# Nanobody mutations against a Sessilibacter corallicola DUF3144 domain-containing protein

Target, the DUF3144 domain-containing protein: MSETDNHEDKIWNLIDQFVDMANSSCEDGLSPGDVHQALMYASARWGAFIVAANSETRDEFREDIKDSQKFFLDQFREYLKDNFNEYDENFKIYRREED

Starting nanobody, numbered sequentially along the chain: QVQLQESGGGLVQSGGSLRLSCAASRNLLIFFYMGWYRQAPGNQRELVASISFTNRTKYVDSVKGRFTISRDIAENTVYLQMNSLNPEDTAVYYCKGETGLLEPSYSYWGKGTQVTVSS

Folding the sequences together gives this model.
């Protein structure tokens, strides 16, 4: 029953941990851009790994490359949309309205 | 929370067709696999058809050539087109989504829709 809700909570907790690590890395002297690049590359490496590990043969892996890349790019596009919408909505809170 | 909701079931005569829909409350791009399963009274739930994130499909032999699984990412919906139905296809049909490509994987299930095929 609650197994589904618990699983989603675990994923969100992990996302929070990654963002916490990103913040700590900026405090250690990396630019936010450097950290973003590292996160993107790590995600791409992990994505390639799981597709390769799921493939039974090299030919199967090669046949799946383009569709796998499209899937991950589309997925990331949706994540960007969600987060830019959230920052857009909350942007008004950070800015003083009406002087 | 991810939720899956099936629709399109019903009573149909042998030789007829039905199209099942499975609407997801989240974008389908969270699923590496989606599929349809069915369970007749007294039997275990069995795979009917699945579709992977790279659009590879699988079908149980008894439905090959008669059933087609597809998905529409823009509509967040997975379909099962069922043609040439026969009474042995009578069952509750369940939609499943899997978020893992490798084991261990996590699965979400719909509540099911009844399909009844009369002779």
């Amino acid at each position: 029953m609650s197994e589904t809700d618990n699983h989603e909570d675990k994923i969100w907790n992990l996302i929070d941990q990654f963002v916490d690590m990103a913040n700590s890395s900026c405090e250690d002297g990396l630019s936010p851009g450097d950290v973003h690049q590292a996160l993107m590359y790590a995600s791409a490496r992990w994505g390639a790994f799981i597709v390769a590990a799921n493939s039974e043969t090299r030919d199967e892996f090669r046949e799946d490359i383009k569709d796998s890349q499209k899937f991950f790019l589309d997925q990331f596009r949706e994540y960007l949309k969600d987060n830019f919408n959230e920052y857009d909505e909350n942007f008004k809170i950070y800015r003083r309205e009406e002087d | 929370q991810v939720q899956l909701q099936e629709s399109g079931g019903g009573l149909v005569q042998s030789g007829g067709s039905l199209r099942l829909s499975c609407a997801a409350s989240r974008n389908l791009l969270i699923f590496f696999y989606m599929g349809w399963y069915r369970q007749a009274p007294g039997n275990q739930r069995e795979l009917v058809a699945s579709i992977s994130f790279t659009n590879r499909t699988k079908y149980v032999d008894s439905v090959k050539g008669r059933f087609t699984i597809s998905r529409d990412i823009a509509e967040n919906t997975v379909y099962l087109q069922m043609n040439s139905l026969n009474p042995e296809d009578t069952a509750v049909y369940y939609c499943k989504g899997e978020t893992g490509l490798l084991e261990p994987s996590y699965s979400y299930w719909g509540k099911g829709t009844q399909v009844t095929v009369s002779s």

All structures and binding effects described here are computed, and none is measured.

## 1. L29→I and L102→F

Under L29→I and L102→F, predicted binding is worse than for the starting design. The binder's L29, in CDR1, lies against target F71 and D74, while L102, in CDR3, meets target I50, A53 and N54. Earlier branching or added bulk might fit poorly, but the mutant has no reliable pose to show which.

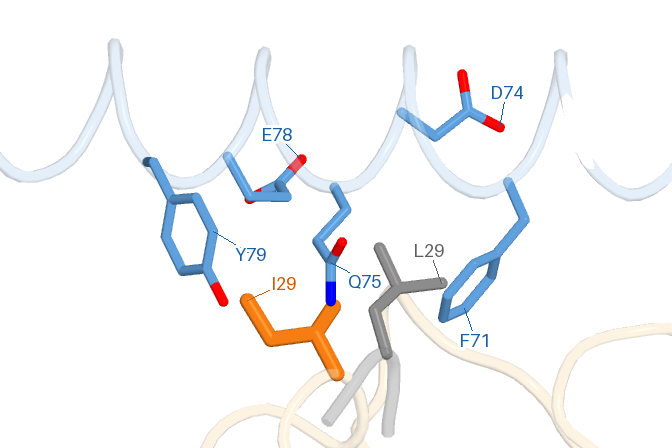
L29→I near target F71, D74 and Q75, with the old side chain gray, the new one orange and target residues blue. Throughout, dashed lines are the polar contacts of just the one model drawn; the discussion ignores those that don't recur across predictions.

## 2. Y108→N

For Y108→N, the model expects binding to fall. This CDR3 tyrosine rests on target T4 and hydrogen-bonds to target E8. Asparagine is probably too short to do both, though the mutant's placement is uncertain.

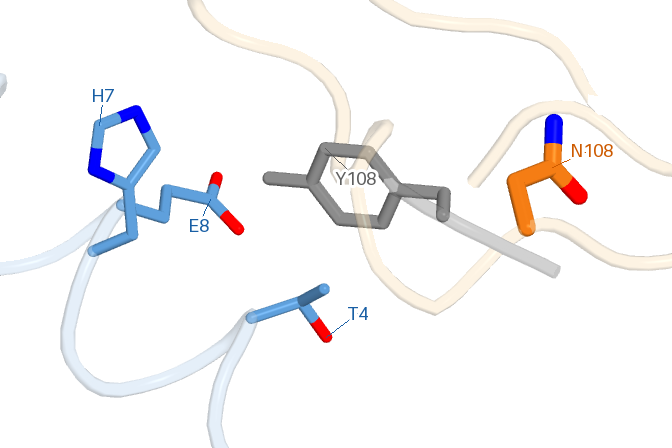
Y108→N near target T4, H7 and E8.

## 3. Y106→T

The change is Y106→T, and the predicted hold on the target is looser. In CDR3, Y106 covers target T4 and H7 and hydrogen-bonds to the T4 backbone. Threonine keeps a hydroxyl without the ring or its reach, a plausible reason that no dependable pose emerges.

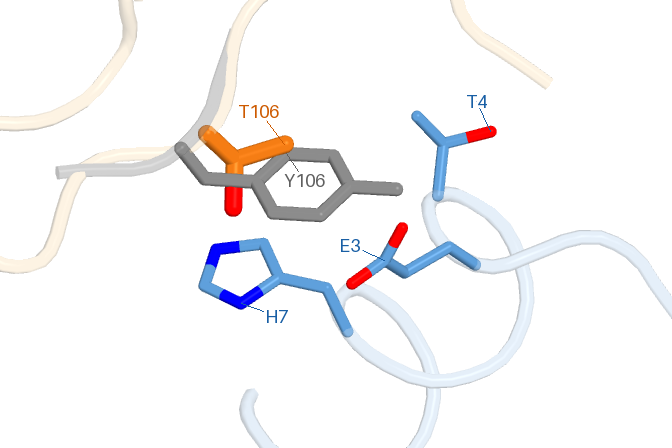
Y106→T near target E3, T4 and H7.

## 4. Y106→E

The model says Y106→E weakens the interface, again leaving the pose unresolved. Glutamate brings negative charge to an acidic stretch of the target. Since neutral threonine also loses ground, the missing ring is the likelier common cause.

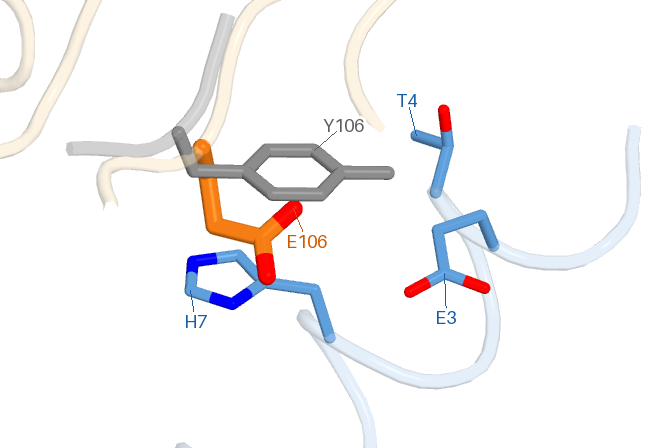
Y106→E near target E3, T4 and H7, with the mutant laid onto the earlier pose.

## 5. L29→I and F32→L

Carrying L29→I and F32→L, the binder is expected to attach less firmly. F32, in CDR1, nestles against target F71 and F72, and leucine would give up that aromatic pairing. With no trustworthy pose and L29→I also present, the cause stays open.

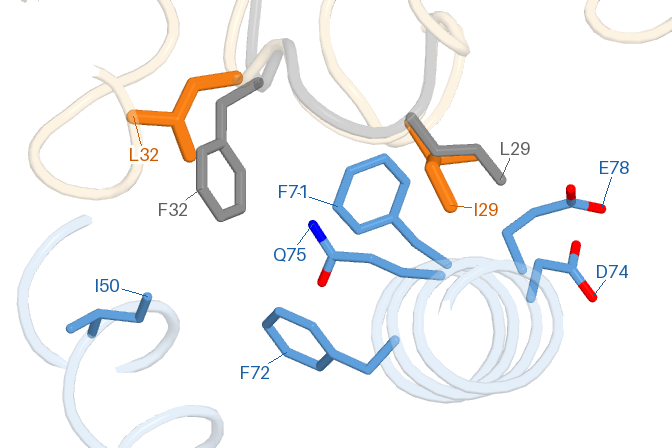
L29→I and F32→L near target F71, F72 and Q75, with the mutant laid onto the earlier pose.

## 6. F53→L and Y106→K

Under F53→L and Y106→K, computed binding is worse. F53, in CDR2, sits against target S68 and F71. Lysine at 106 might suit the target's nearby acids, but this mutant removes two interface rings and cannot be placed with confidence.

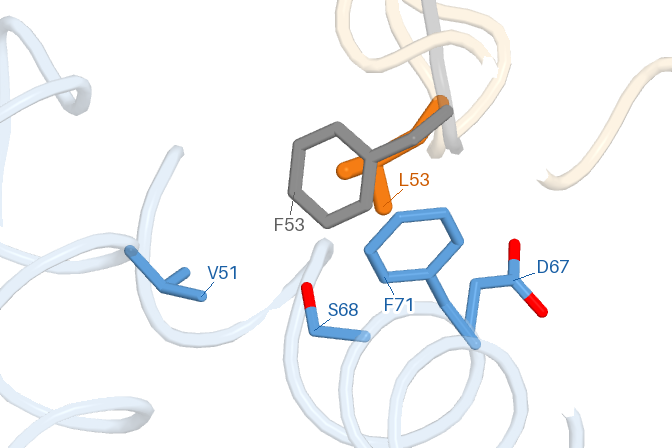
F53→L near target V51, S68 and F71.

## 7. F53→Y and L102→G

For F53→Y and L102→G, the model expects binding to rise. Y53 keeps the ring against target S68 and F71 and adds a hydrogen bond to S68. G102 only grazes target N54, giving up leucine's packing, and the binder's Q1 loses a backbone hydrogen bond to target E8.

The new hydroxyl may help, or glycine may let CDR3 settle more comfortably; the two are not separated. Both carry forward in what is now the best design so far.

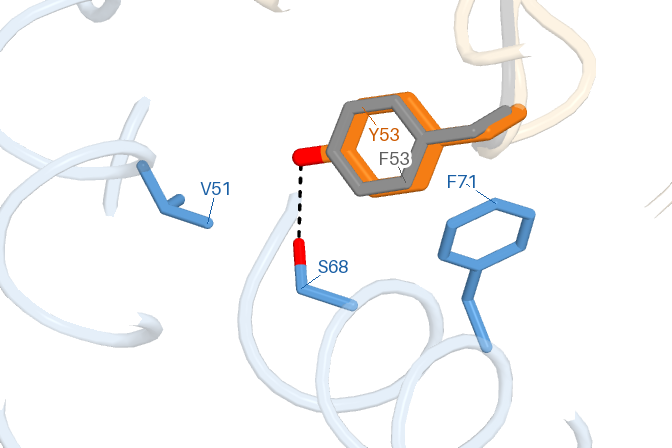
F53→Y near target V51, S68 and F71.

## 8. L29→D and Y106→N

The changes are L29→D and Y106→N, and the predicted hold is far looser than for the best design so far. L29 lies against target F71, D74 and Q75, so aspartate would put one acid beside another. Asparagine also removes the ring from target E3, T4 and H7. Either could explain the lack of a reliable pose.

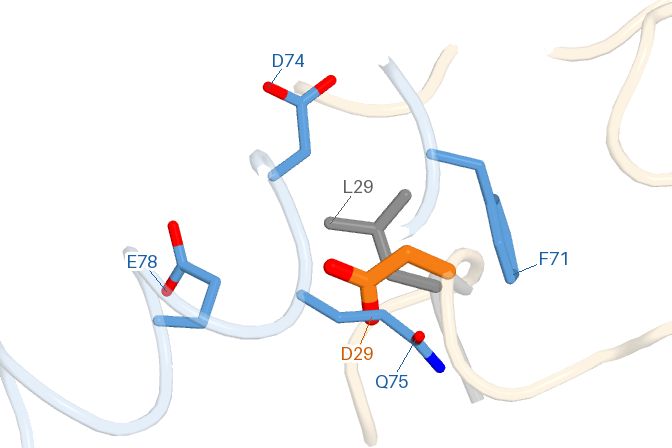
L29→D near target F71, D74 and Q75, with the mutant laid onto the earlier pose.

## 9. L29→Y

The model says L29→Y leaves the interface about as strong as before. The contacts move, however: leucine meets target F71, D74 and Q75, whereas tyrosine leans on target I11. This looks like an even trade between two surfaces, and L29 stays.

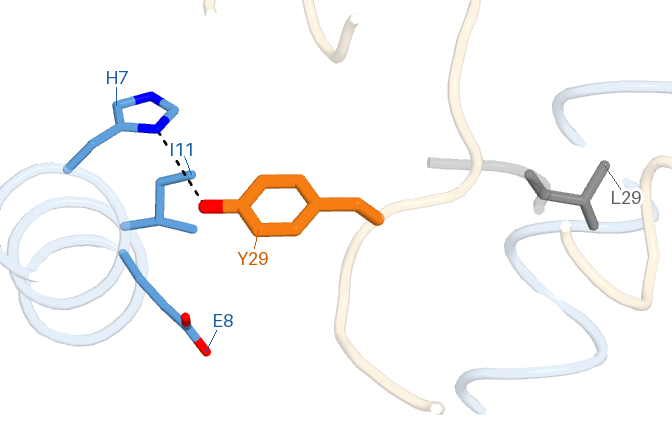
L29→Y near target H7, E8 and I11, with the old binder laid onto the new pose.

## 10. Y53→F and Y106→E

Carrying Y53→F and Y106→E, the binder is predicted to attach far less firmly, with no settled pose. Phenylalanine cannot make Y53's hydrogen bond to target S68. Y106→E is already unfavorable alone, so the loss cannot be assigned to the missing hydroxyl at 53.

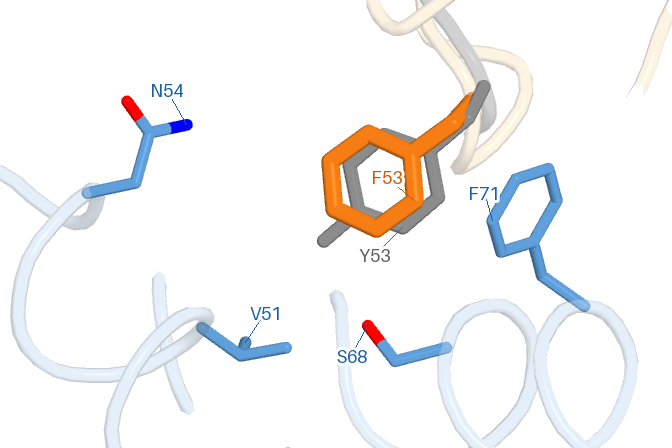
Y53→F near target V51, S68 and F71.

## 11. G102→L and Y106→E

Under G102→L and Y106→E, predicted binding is worse and the pose uncertain. Leucine restores bulk where glycine just brushes target N54, but apparently cannot make up for losing the ring on target E3, T4 and H7. Its own effect remains unknown.

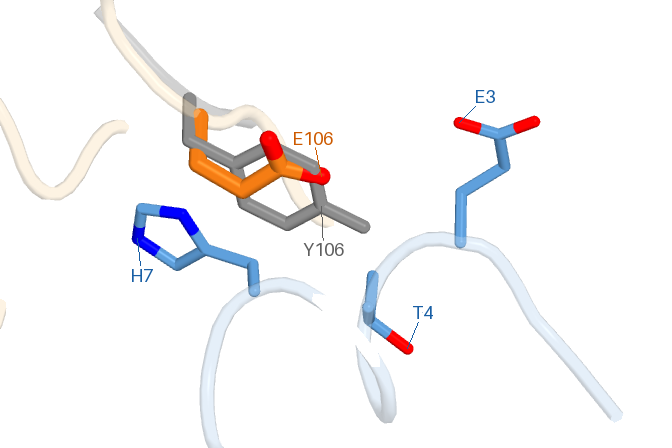
Y106→E near target E3, T4 and H7.

## 12. Y53→R and R56→D

For Y53→R and R56→D, the model expects binding to fall sharply. R56, in CDR2, forms salt bridges with target E63 and D64, which aspartate would probably repel. Arginine at 53 also puts a charge where a ring meets target F71. No dependable pose separates these explanations.

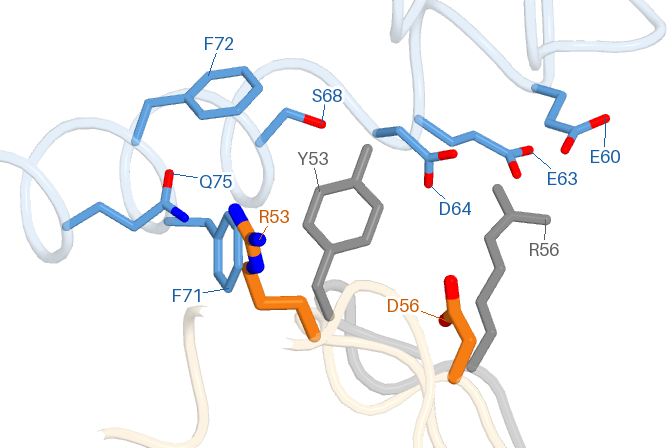
Y53→R and R56→D near target E63, D64, S68 and F71, with the mutant laid onto the earlier pose.

## 13. L28→F

The change is L28→F, and the predicted hold is far tighter. This CDR1 leucine has no consistent target contact. Phenylalanine settles against target I11, W12 and I15, and its backbone hydrogen-bonds to target Y79. The larger, flat side chain appears to reach a hydrophobic patch that leucine leaves unused.

Its neighbors rearrange too. The binder's L29 leaves target F71 and D74 for E8, while I30 takes up F71. The binder's V2 gains packing on target E8, and Q1 loses a hydrogen bond to target D5. F28 joins the best design so far.

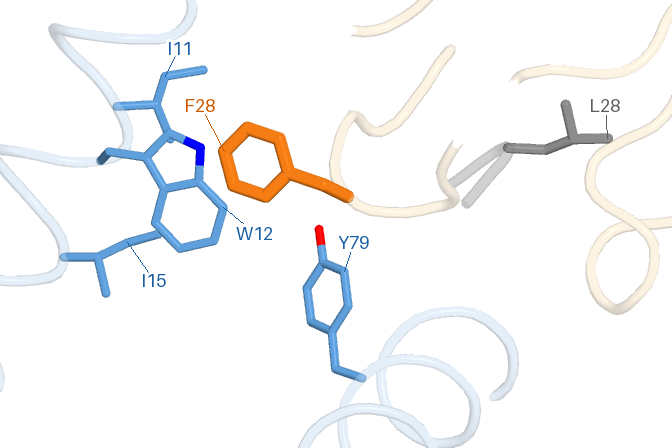
L28→F near target I11, W12, I15 and Y79, with the old binder laid onto the new pose.

## 14. P104→S and Y108→L

The model says P104→S and Y108→L weaken the interface. Neither residue at CDR3 position 104 makes a lasting target contact, though serine may loosen the loop. Y108 now rests on target T4 and hydrogen-bonds to its backbone and to H7, all of which leucine loses. The binder's V2 and L29 also leave target E8 as F28 gains it. The lost tyrosine contacts are a plausible cause, but are not isolated.

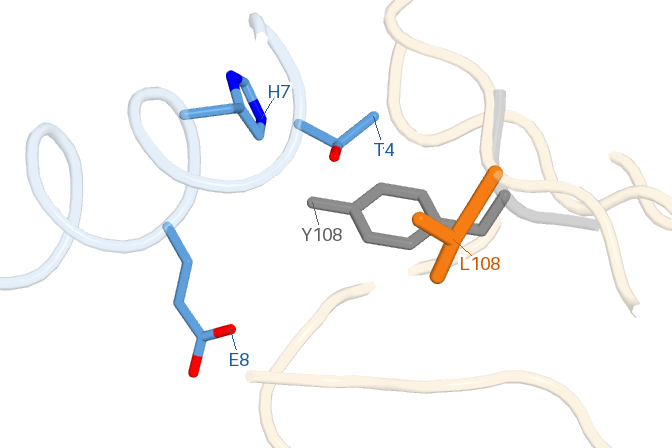
Y108→L near target T4, H7 and E8.

## 15. Y53→I and Y108→L

Carrying Y53→I and Y108→L, the binder is expected to attach far less firmly. Y53 at this stage spans target V51, S68 and F71, whereas isoleucine reaches only F71. L108 touches target T4 without tyrosine's hydrogen bonds. The binder's T54 gains a hydrogen bond to target D64, but that seemingly cannot offset thinner contact at both sites.

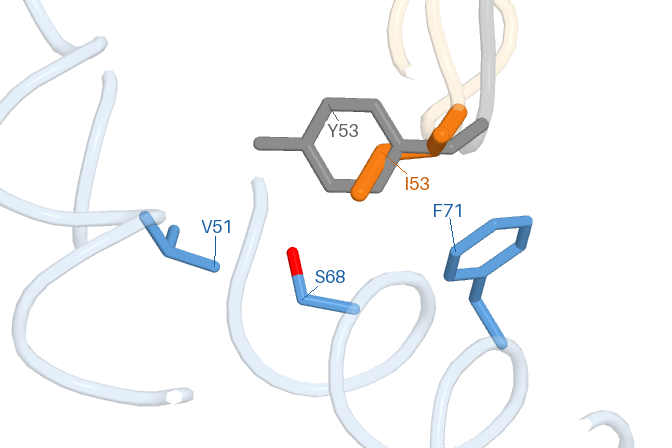
Y53→I near target V51, S68 and F71.

## 16. L29→Y and Y108→L

Under L29→Y and Y108→L, predicted binding is better. Where L29 touches only target E8, Y29 covers H7, E8 and I11 and hydrogen-bonds to the E8 backbone. L108 makes no persistent contact. The binder's N27 gains packing on target Y79 and Y106 on T4, while F28 trades target I15 for E8.

L29→Y alone is neutral in mutant 9, before F28, and Y108→L appears in two weaker mutants. One reading is that F28 positions Y29 to take over the surface around target H7, making Y108 dispensable. Neither mutation is tested alone on this background, and both carry forward.

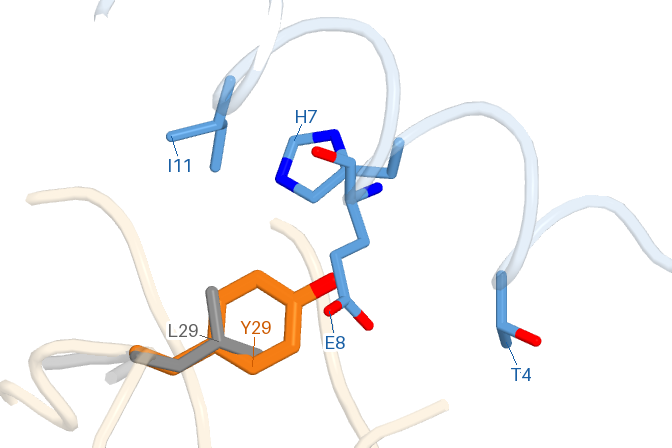
L29→Y near target H7, E8 and I11.

## 17. R26→K

For R26→K, the model expects binding to hold about level. Both side chains at this CDR1 position form a salt bridge with target E8, suggesting that either positive group serves. The binder's T54 loses contact with target S68, and R26 is retained.

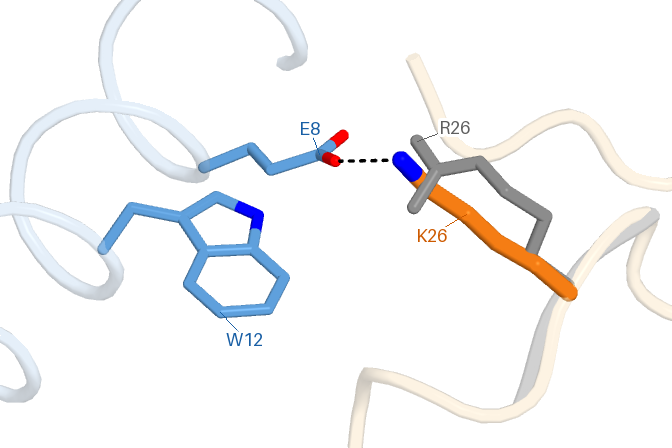
R26→K near target E8 and W12.

## The best design and what the target wants

Mutant 16 is the best overall, with a confidently modelled interface and far better predicted binding than the start. It carries L28→F, L29→Y, F53→Y, L102→G and Y108→L.

Final sequence: QVQLQESGGGLVQSGGSLRLSCAASRNFYIFFYMGWYRQAPGNQRELVASISYTNRTKYVDSVKGRFTISRDIAENTVYLQMNSLNPEDTAVYYCKGETGLGEPSYSLWGKGTQVTVSS

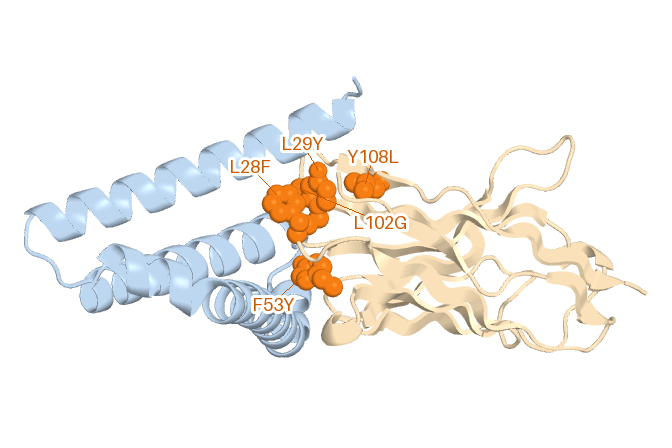
The final complex, with the target pale blue, the binder pale orange and side chains that differ from the start as orange spheres.

The predictions favor aromatic side chains laid across the target's helices. The clearest gain is binder F28 by target I11 and W12, with Y29 beside it on H7, E8 and I11. They also favor keeping Y106 on target T4 and H7, since every mutant replacing it fares worse. Rings at binder 32 and 53 appear to suit target F71, although they are only changed in paired mutations.

Positive side chains meet the target's acids: arginine or lysine at binder 26 for E8, and R56 for E63 and D64. Binder L101 on target I50 and V51, and Y33 hydrogen-bonded to target N54, persist but are untested.

The predictions disfavor mutants that strip interface rings or put acids at binder 29, 56 or 106, though only 106 is tested with an acid alone. Position 102 can be as small as glycine, while giving up Y108 is favored only alongside F28 and Y29.